# Shaping a minibinder against a Helicobacter DUF306 protein

A phenylalanine lies on a strand of the target, a DUF306 domain-containing protein from Helicobacter, among leucines, a tyrosine and charged side chains. This tutorial follows an 87-residue minibinder modelled against that surface. All structures and effects on binding are computed, and only experiments could confirm them.

Target sequence: MKQIILGTILGIAMLLAGCSSKNPNTKEMAQDSIHQTLQSKQEWKIHSFKLNNATEILTFEKEYPFFIGFKEKGVFGTFGCNNFFGSYDLNNDKLKISNTGMTRKMCEPRIMELESKLTENALNNENRVEVLNDGKILIFRNDFYLLIQ

Starting binder: MSVEELVKKLTPVKVYNSMKKKDIKEFEKKARKLAKEILETKEPGTPLTAGGITARYYLSEDELRIRFIKQVDGEVLGILEMKAKLE

Predicted structure:
């Protein structure tokens, strides 16, 4: 049985023969849709996150905003209390958020605790990203899962 | 190499989940069945969903990587990756 891999690669190689050797985007193939998906909404509401097998569901926190957005190469949002901003880089499925800044107002202790957990794990880290079948985005690593919608 | 040979060479790299041990074994069993189907029917990066499990695979020069994500009612219960070396 013919390997699917070889047939696919040959077809692509024929199309790219004129330009492929000089394209700096070859590691992404420039057709990866993850970046387009992240920027398809202005704000991604946080559905839930899991840290050390403890799950927090945030879709019911209507009084405090829990969202993250991606625009150009910038990231922004609110994890309950304070606004944050920063930069992101996407390499295949690896999402690196860095150079973050944040406002400093005080809110309820429970909200501040959720904010701290999200800030420590989602910002200034490298995580994997996956687009799920239902359109949600999963940002994750070993002991941290963040589901946005 | 055949799809069946590739599937047999797949080894788990990591398992992320809140499932019990027997449910993890069942997840891995279903994942291998889905691996055969996705390798036969889809291009790299194109998803295939069956039974609440979404699969995608990626190729590099020497490696096949497949990721399986199990969702129930919008919640992620498990993530499994498997790898096989290519010649």
């Amino acid at each position: 049985m013919k390997q699917i891999i070889l047939g696919t690669i040959l077809g692509i190689a024929m199309l790219l023969a004129g330009c492929s050797s000089k394209n700096p985007n070859t590691k992404e193939m420039a057709q990866d849709s993850i970046h387009q998906t992240l920027q398809s909404k202005q704000e991604w509401k946080i559905h839930s996150f899991k840290l050390n097998n403890a799950t927090e569901i945030l879709t019911f926190e209507k009084e405090y905003p829990f969202f993250i957005g991606f625009k150009e190469k910038g990231v922004f949002g609110t994890f309950g209390c304070n606004n944050f901003f920063g930069s992101y880089d996407l390499n295949n499925d690896k999402l690196k958020i860095s150079n973050t800044g944040m406002t400093r107002k005080m809110c309820e202790p429970r909200i501040m605790e959720l904010e701290s957990k999200l800030t420590e794990n989602a910002l200034n880290n490298e995580n994997r990203v996956e687009v799920l079948n239902d359109g949600k985005i999963l940002i994750f690593r070993n002991d941290f899962y963040l589901l946005i919608q | 190499m055949s799809v069946e040979e590739l599937v047999k060479k797949l080894t788990p790299v990591k398992v992320y989940n809140s499932m019990k041990k027997k449910d993890i074994k069942e997840f891995e069993k279903k994942a291998r069945k889905l691996a055969k189907e996705i390798l036969e029917t889809k291009e790299p990066g194109t998803p295939l969903t069956a039974g609440g499990i979404t699969a995608r695979y990626y190729l590099s020069e020497d490696e096949l990587r497949i990721r399986f994500i199990k969702q129930v009612d919008g919640e992620v219960l498990g993530i499994l990756e498997m790898k096989a070396k290519l010649e």

At the start, binder Y16, V76 and I79 cover the target patch formed by L138, F140 and Y145, while binder R56 and R67 pair with target E130. Each trial makes substitutions in the binder and is compared with the baseline, the best design so far.

## The first strand and surrounding positions

Problem 1. What follows from N17I+M19P, in the first strand and a nearby loop?

Solution. The pair is expected to enhance affinity greatly and joins the baseline. N17 only grazes target N53, whereas I17 rests against target D143, F144 and Y145. The binder shifts, and its Y16 forms a backbone hydrogen bond with target D143. Nonpolar packing plausibly helps, but P19, despite lacking steady contact, could contribute by stiffening the loop.

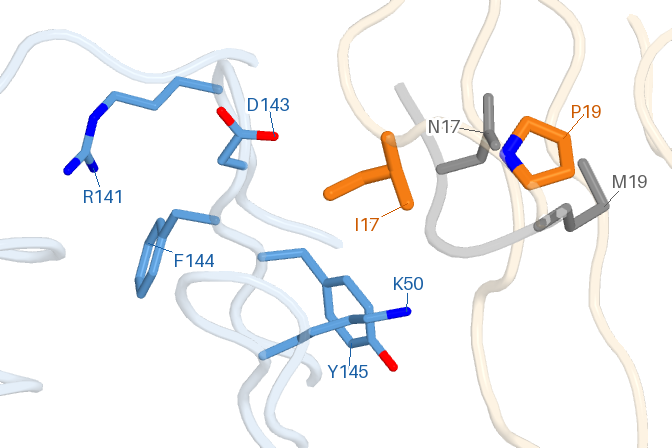
N17I+M19P near target D143, F144 and Y145, with the old binder overlaid on the new pose, old side chains gray, new ones orange and target residues blue. In every panel, a dashed line is a polar contact in that particular model; the text goes by what most predictions agree on, which may be fewer bonds.

Problem 2. How does the loop substitution E43Y fare?

Solution. It is expected to reduce affinity sharply. Neither residue holds a target contact. The binder moves, separating its I17 from target F144 and its E75 from target T55, though nothing local explains why.

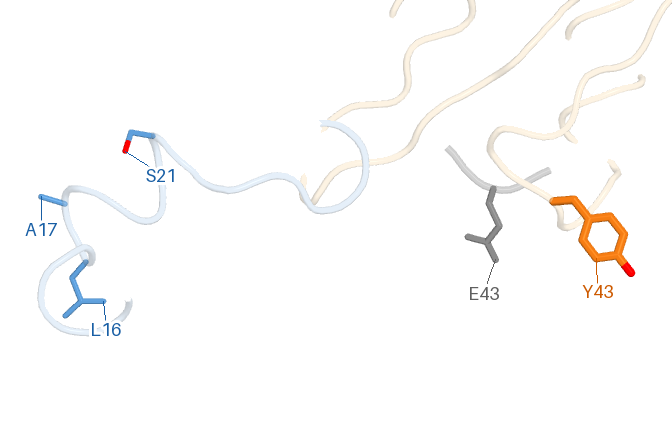
E43Y with target L16, A17 and S21.

Problem 3. What does R56F do in the third strand?

Solution. Reduced affinity is expected. R56 forms a salt bridge with target E130 and a hydrogen bond to the backbone of target V131. Phenylalanine lies against target E130 and L132, but this packing apparently cannot replace the polar bonds.

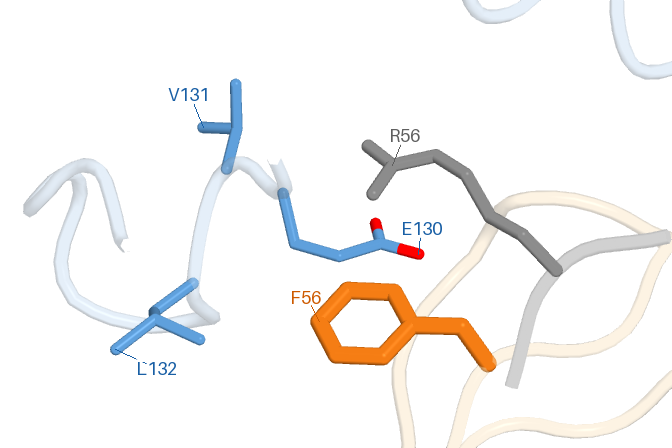
R56F with target E130, V131 and L132.

Problem 4. What about K14Y+G74L, in the first strand and the loop before the fifth?

Solution. Together they are expected to reduce affinity greatly. In the baseline, K14 brushes target N142, and G74 skims target H47 and L147. The variant cannot be placed reliably, so the cause remains open.

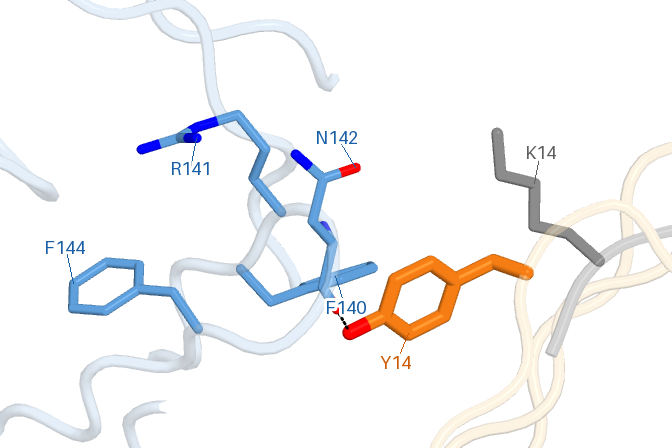
K14Y with target F140, R141, N142 and F144.

## Around the target's charged patch

Problem 5. How does Y16W+R67K, in the first and fourth strands, compare?

Solution. Affinity is expected to stay about the same, and the baseline stands. Y16 meets target R128, F140 and R141, while W16, in a shifted pose, meets target K50 and Y145. K67 preserves arginine's salt bridges to target D93 and E130, suggesting that either positive side chain can serve. Binder I17 loses its packing, perhaps offset by gains such as binder T54 against target E130.

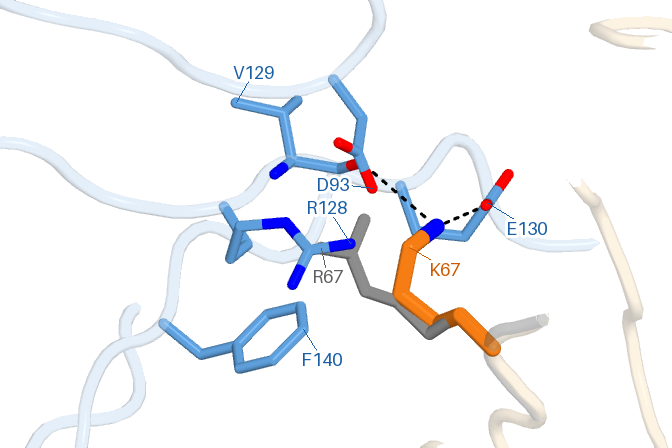
R67K near target D93, E130 and F140, with the old binder overlaid on the new pose.

Problem 6. What happens with K14E+E61D, a first-strand charge reversal and a shortened loop side chain?

Solution. A large reduction in affinity is expected. E14 gains a salt bridge to target R128, and position 61 stays out of contact. However, the pose changes and binder I17 leaves target D143 and F144. A new charge pair need not improve the whole interface.

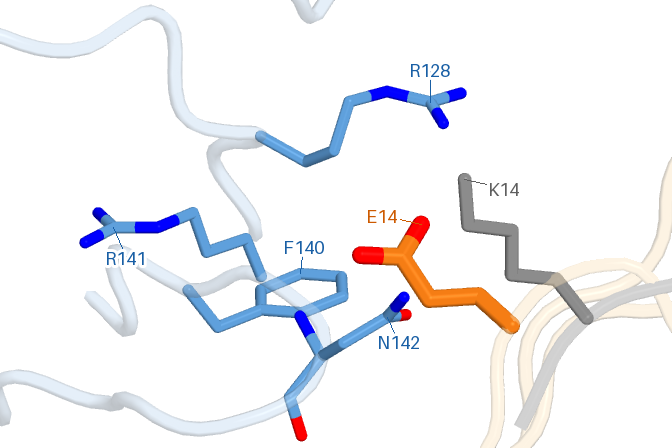
K14E with target R128, F140, R141 and N142.

Problem 7. What does removing a methylene group through I69V do in the fourth strand?

Solution. This is expected to reduce affinity strongly. I69 touches target E130 and L138, whereas V69 touches L132 and L138. Binder I17 also loses target F144 as the binder resettles, so isoleucine's extra reach may help set the pose.

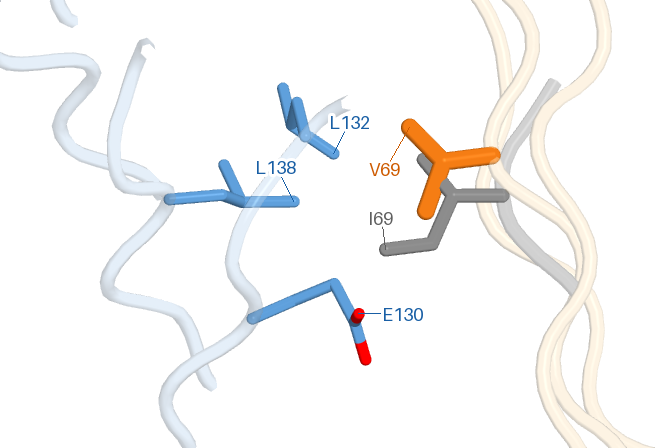
I69V with target E130, L132 and L138.

Problem 8. How does R56E+E87R fare, reversing charges in the third strand and at the chain's end?

Solution. Expected affinity falls steeply. Arginine's bonds to target E130 and V131 give way to a negative charge beside E130, while position 87 makes no lasting contact. Repulsion is a likely factor, though the substitutions are not tested separately.

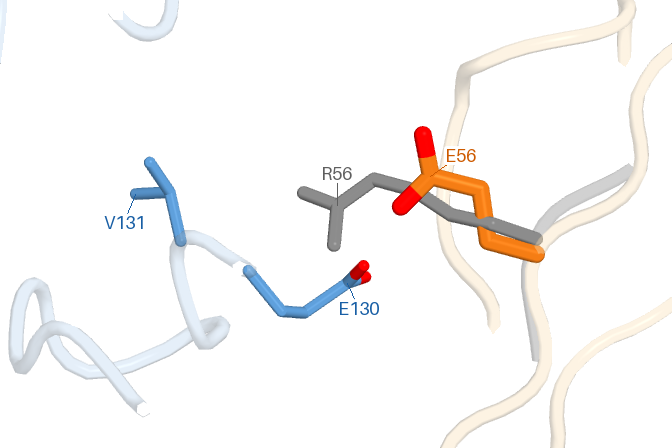
R56E with target E130 and V131.

## The hydrophobic patch and the periphery

Problem 9. What if E87Q neutralizes the terminal side chain?

Solution. It is expected to reduce affinity substantially. Neither residue engages the target, yet the binder shifts, its Y16 loses the backbone bond to target D143, and its I17 loses packing. The contacts leave this distant effect unexplained.

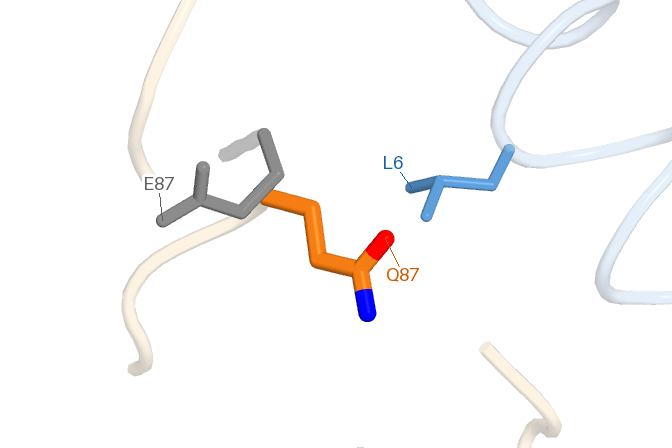
E87Q with target L6.

Problem 10. What comes of V76E in the fifth strand?

Solution. Greatly reduced affinity is expected. V76 nestles against target L138 and Y145, with a backbone hydrogen bond to the latter. The variant has no dependable pose, plausibly because a carboxylate is costly to bury on this nonpolar surface.

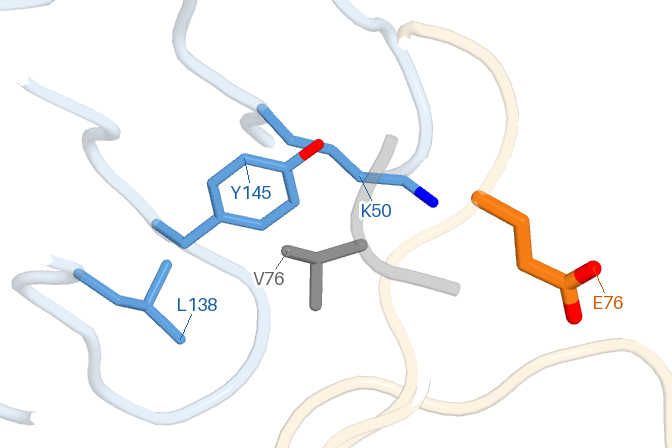
V76E overlaid on the earlier pose, with target K50, L138 and Y145.

Problem 11. How does L59K in the third strand compare?

Solution. It is expected to enhance affinity and is carried forward. L59 only grazes target T26, and K59 has no steady partner, while binder V76 gains a backbone hydrogen bond to target K50. Lysine may suit a water-facing position better, but its contacts do not establish a cause.

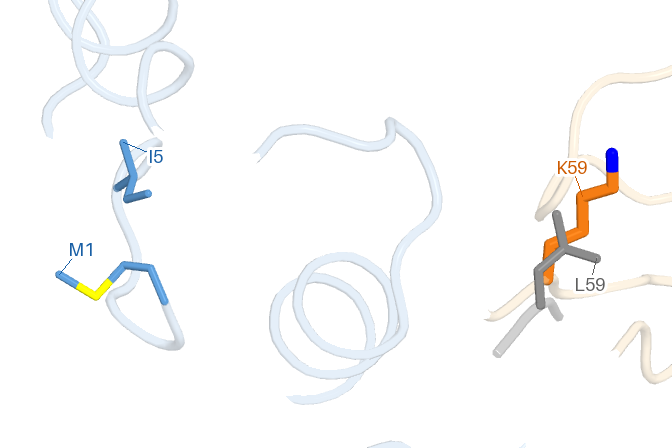
L59K with target M1 and I5.

Problem 12. What does a small polar side chain do in the loop, as in E43S?

Solution. Affinity is expected to drop sharply. The pose moves, although serine, like glutamate and tyrosine, holds no target contact. Both replacements remove a negative charge, which might matter indirectly.

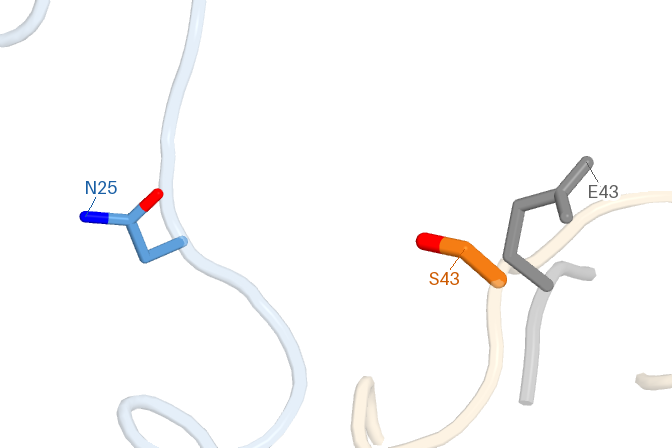
E43S with target N25.

Problem 13. And the same side chain in the fifth strand, V76S?

Solution. This too is expected to reduce affinity greatly, and no reliable pose emerges. Serine is uncharged, so together with V76E it suggests that target L138 and Y145 favor a nonpolar partner such as valine.

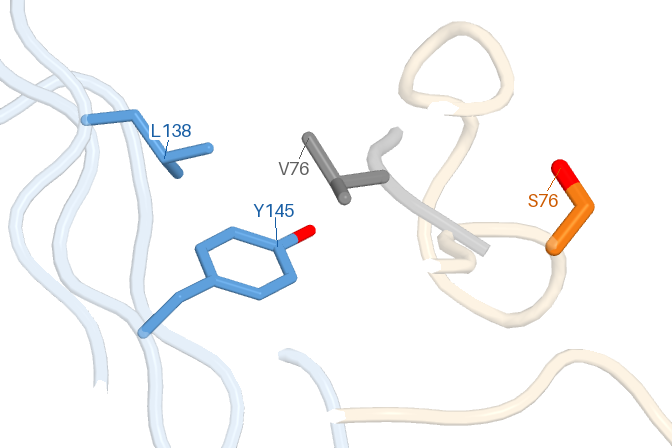
V76S overlaid on the earlier pose, with target L138 and Y145.

## The target's aromatic strand and its flanks

Problem 14. What follows from I17K in the first strand?

Solution. The substitution is expected to reduce affinity markedly. Isoleucine's packing against target D143, F144 and Y145 is replaced by a positive charge near target K50, which probably repels it. The binder shifts, breaking the hydrogen bonds from its Y16 to target D143 and its R56 to target V131.

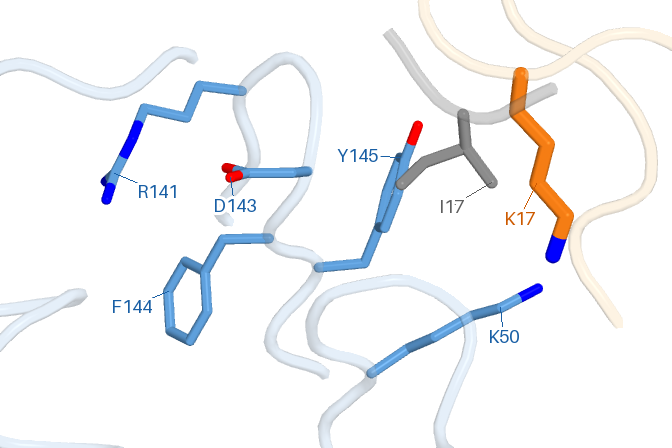
I17K with target K50, D143, F144 and Y145.

Problem 15. How does S60E+L77R fare, adding charges to the third and fifth strands?

Solution. A large loss of affinity is expected. E60 comes within light reach of target N92, while R77 gives up leucine's faint contact with target K50. In the altered pose, binder Y16 and I17 lose their hold on target D143. Either substitution could be responsible.

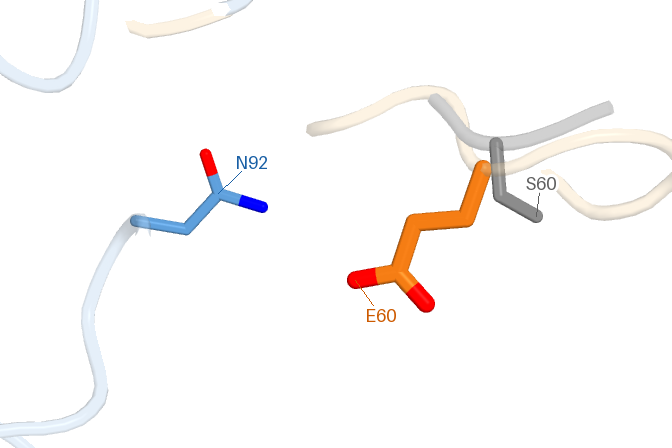
S60E near target N92, with the old binder overlaid on the new pose.

Problem 16. What about I17N+I79E, restoring the first strand's asparagine and charging the fifth strand?

Solution. The pair is expected to reduce affinity severely. Baseline I17 covers target D143, F144 and Y145, and I79 leans on target F140, but the variant finds no convincing placement. Losing nonpolar cover for these rings is a plausible cause, with each substitution's share unknown.

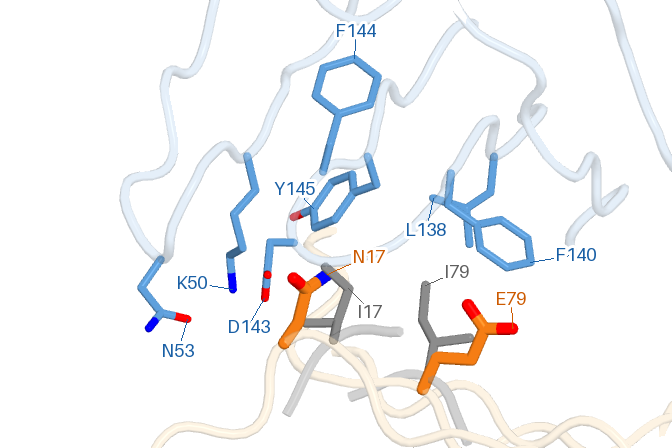
I17N+I79E overlaid on the earlier pose, with target F140, D143, F144 and Y145.

Problem 17. What does K14Y+G74K do in the first strand and the loop before the fifth?

Solution. Expected affinity is much reduced. K74 presses against target H47, which glycine only skims, but Y14 loses lysine's hydrogen bond to target N142. Binder Y16 and I17 also disengage from target D143. Both trials containing K14Y replace G74 as well, so their effects cannot be separated.

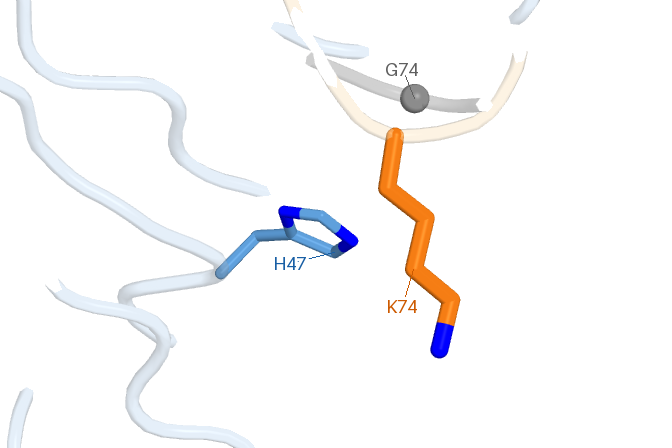
G74K with target H47.

Problem 18. How does I17V+E61K compare, trimming a first-strand side chain and reversing a loop charge?

Solution. It is expected to reduce affinity greatly. V17 keeps none of isoleucine's steady contacts, and binder Y16 loses its backbone bond to target D143. Valine may be too short, although position 61, out of contact before and after, could also contribute.

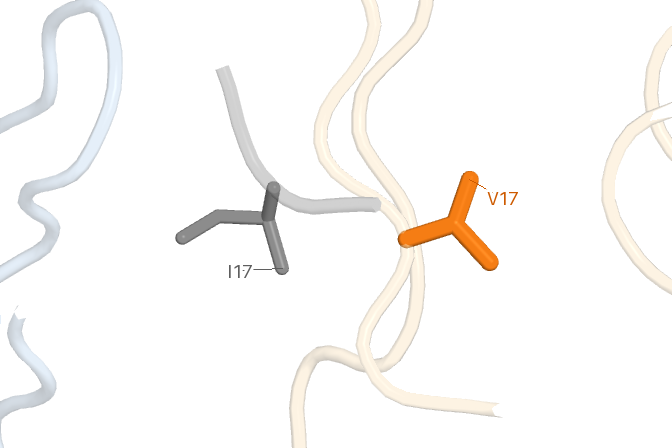
I17V with the old binder overlaid on the new pose and no target residue close enough to draw.

## What this target wants

The best design overall carries N17I+M19P+L59K. Its interface is modelled with confidence, and its predicted affinity is far above that of the start.

Final binder: MSVEELVKKLTPVKVYISPKKKDIKEFEKKARKLAKEILETKEPGTPLTAGGITARYYKSEDELRIRFIKQVDGEVLGILEMKAKLE

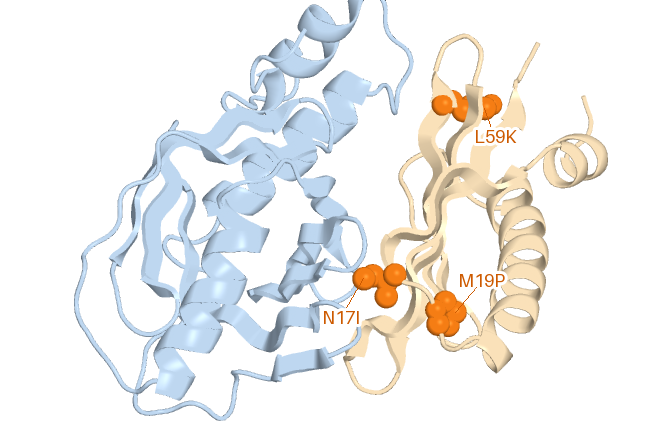
The whole final complex, with the target pale blue, the binder pale orange and side chains that differ from the start as orange spheres.

The predictions favor nonpolar binder side chains over the target's hydrophobic patch: I17 against F144 and Y145, V76 against L138 and Y145, I69 against L138, and I79 against F140. An aromatic residue suits binder position 16, where tyrosine's backbone pairs with target D143. Beside this patch, they favor positive binder residues facing the target's acids, with R56 reaching E130 and arginine or lysine at 67 bridging D93 and E130.

They disfavor polar or charged replacements at binder position 76, lysine at 17, shortening I69 and removing R56. Away from steady contact, they favor lysine at 59 and keeping E43 and E87, for reasons the contacts do not reveal.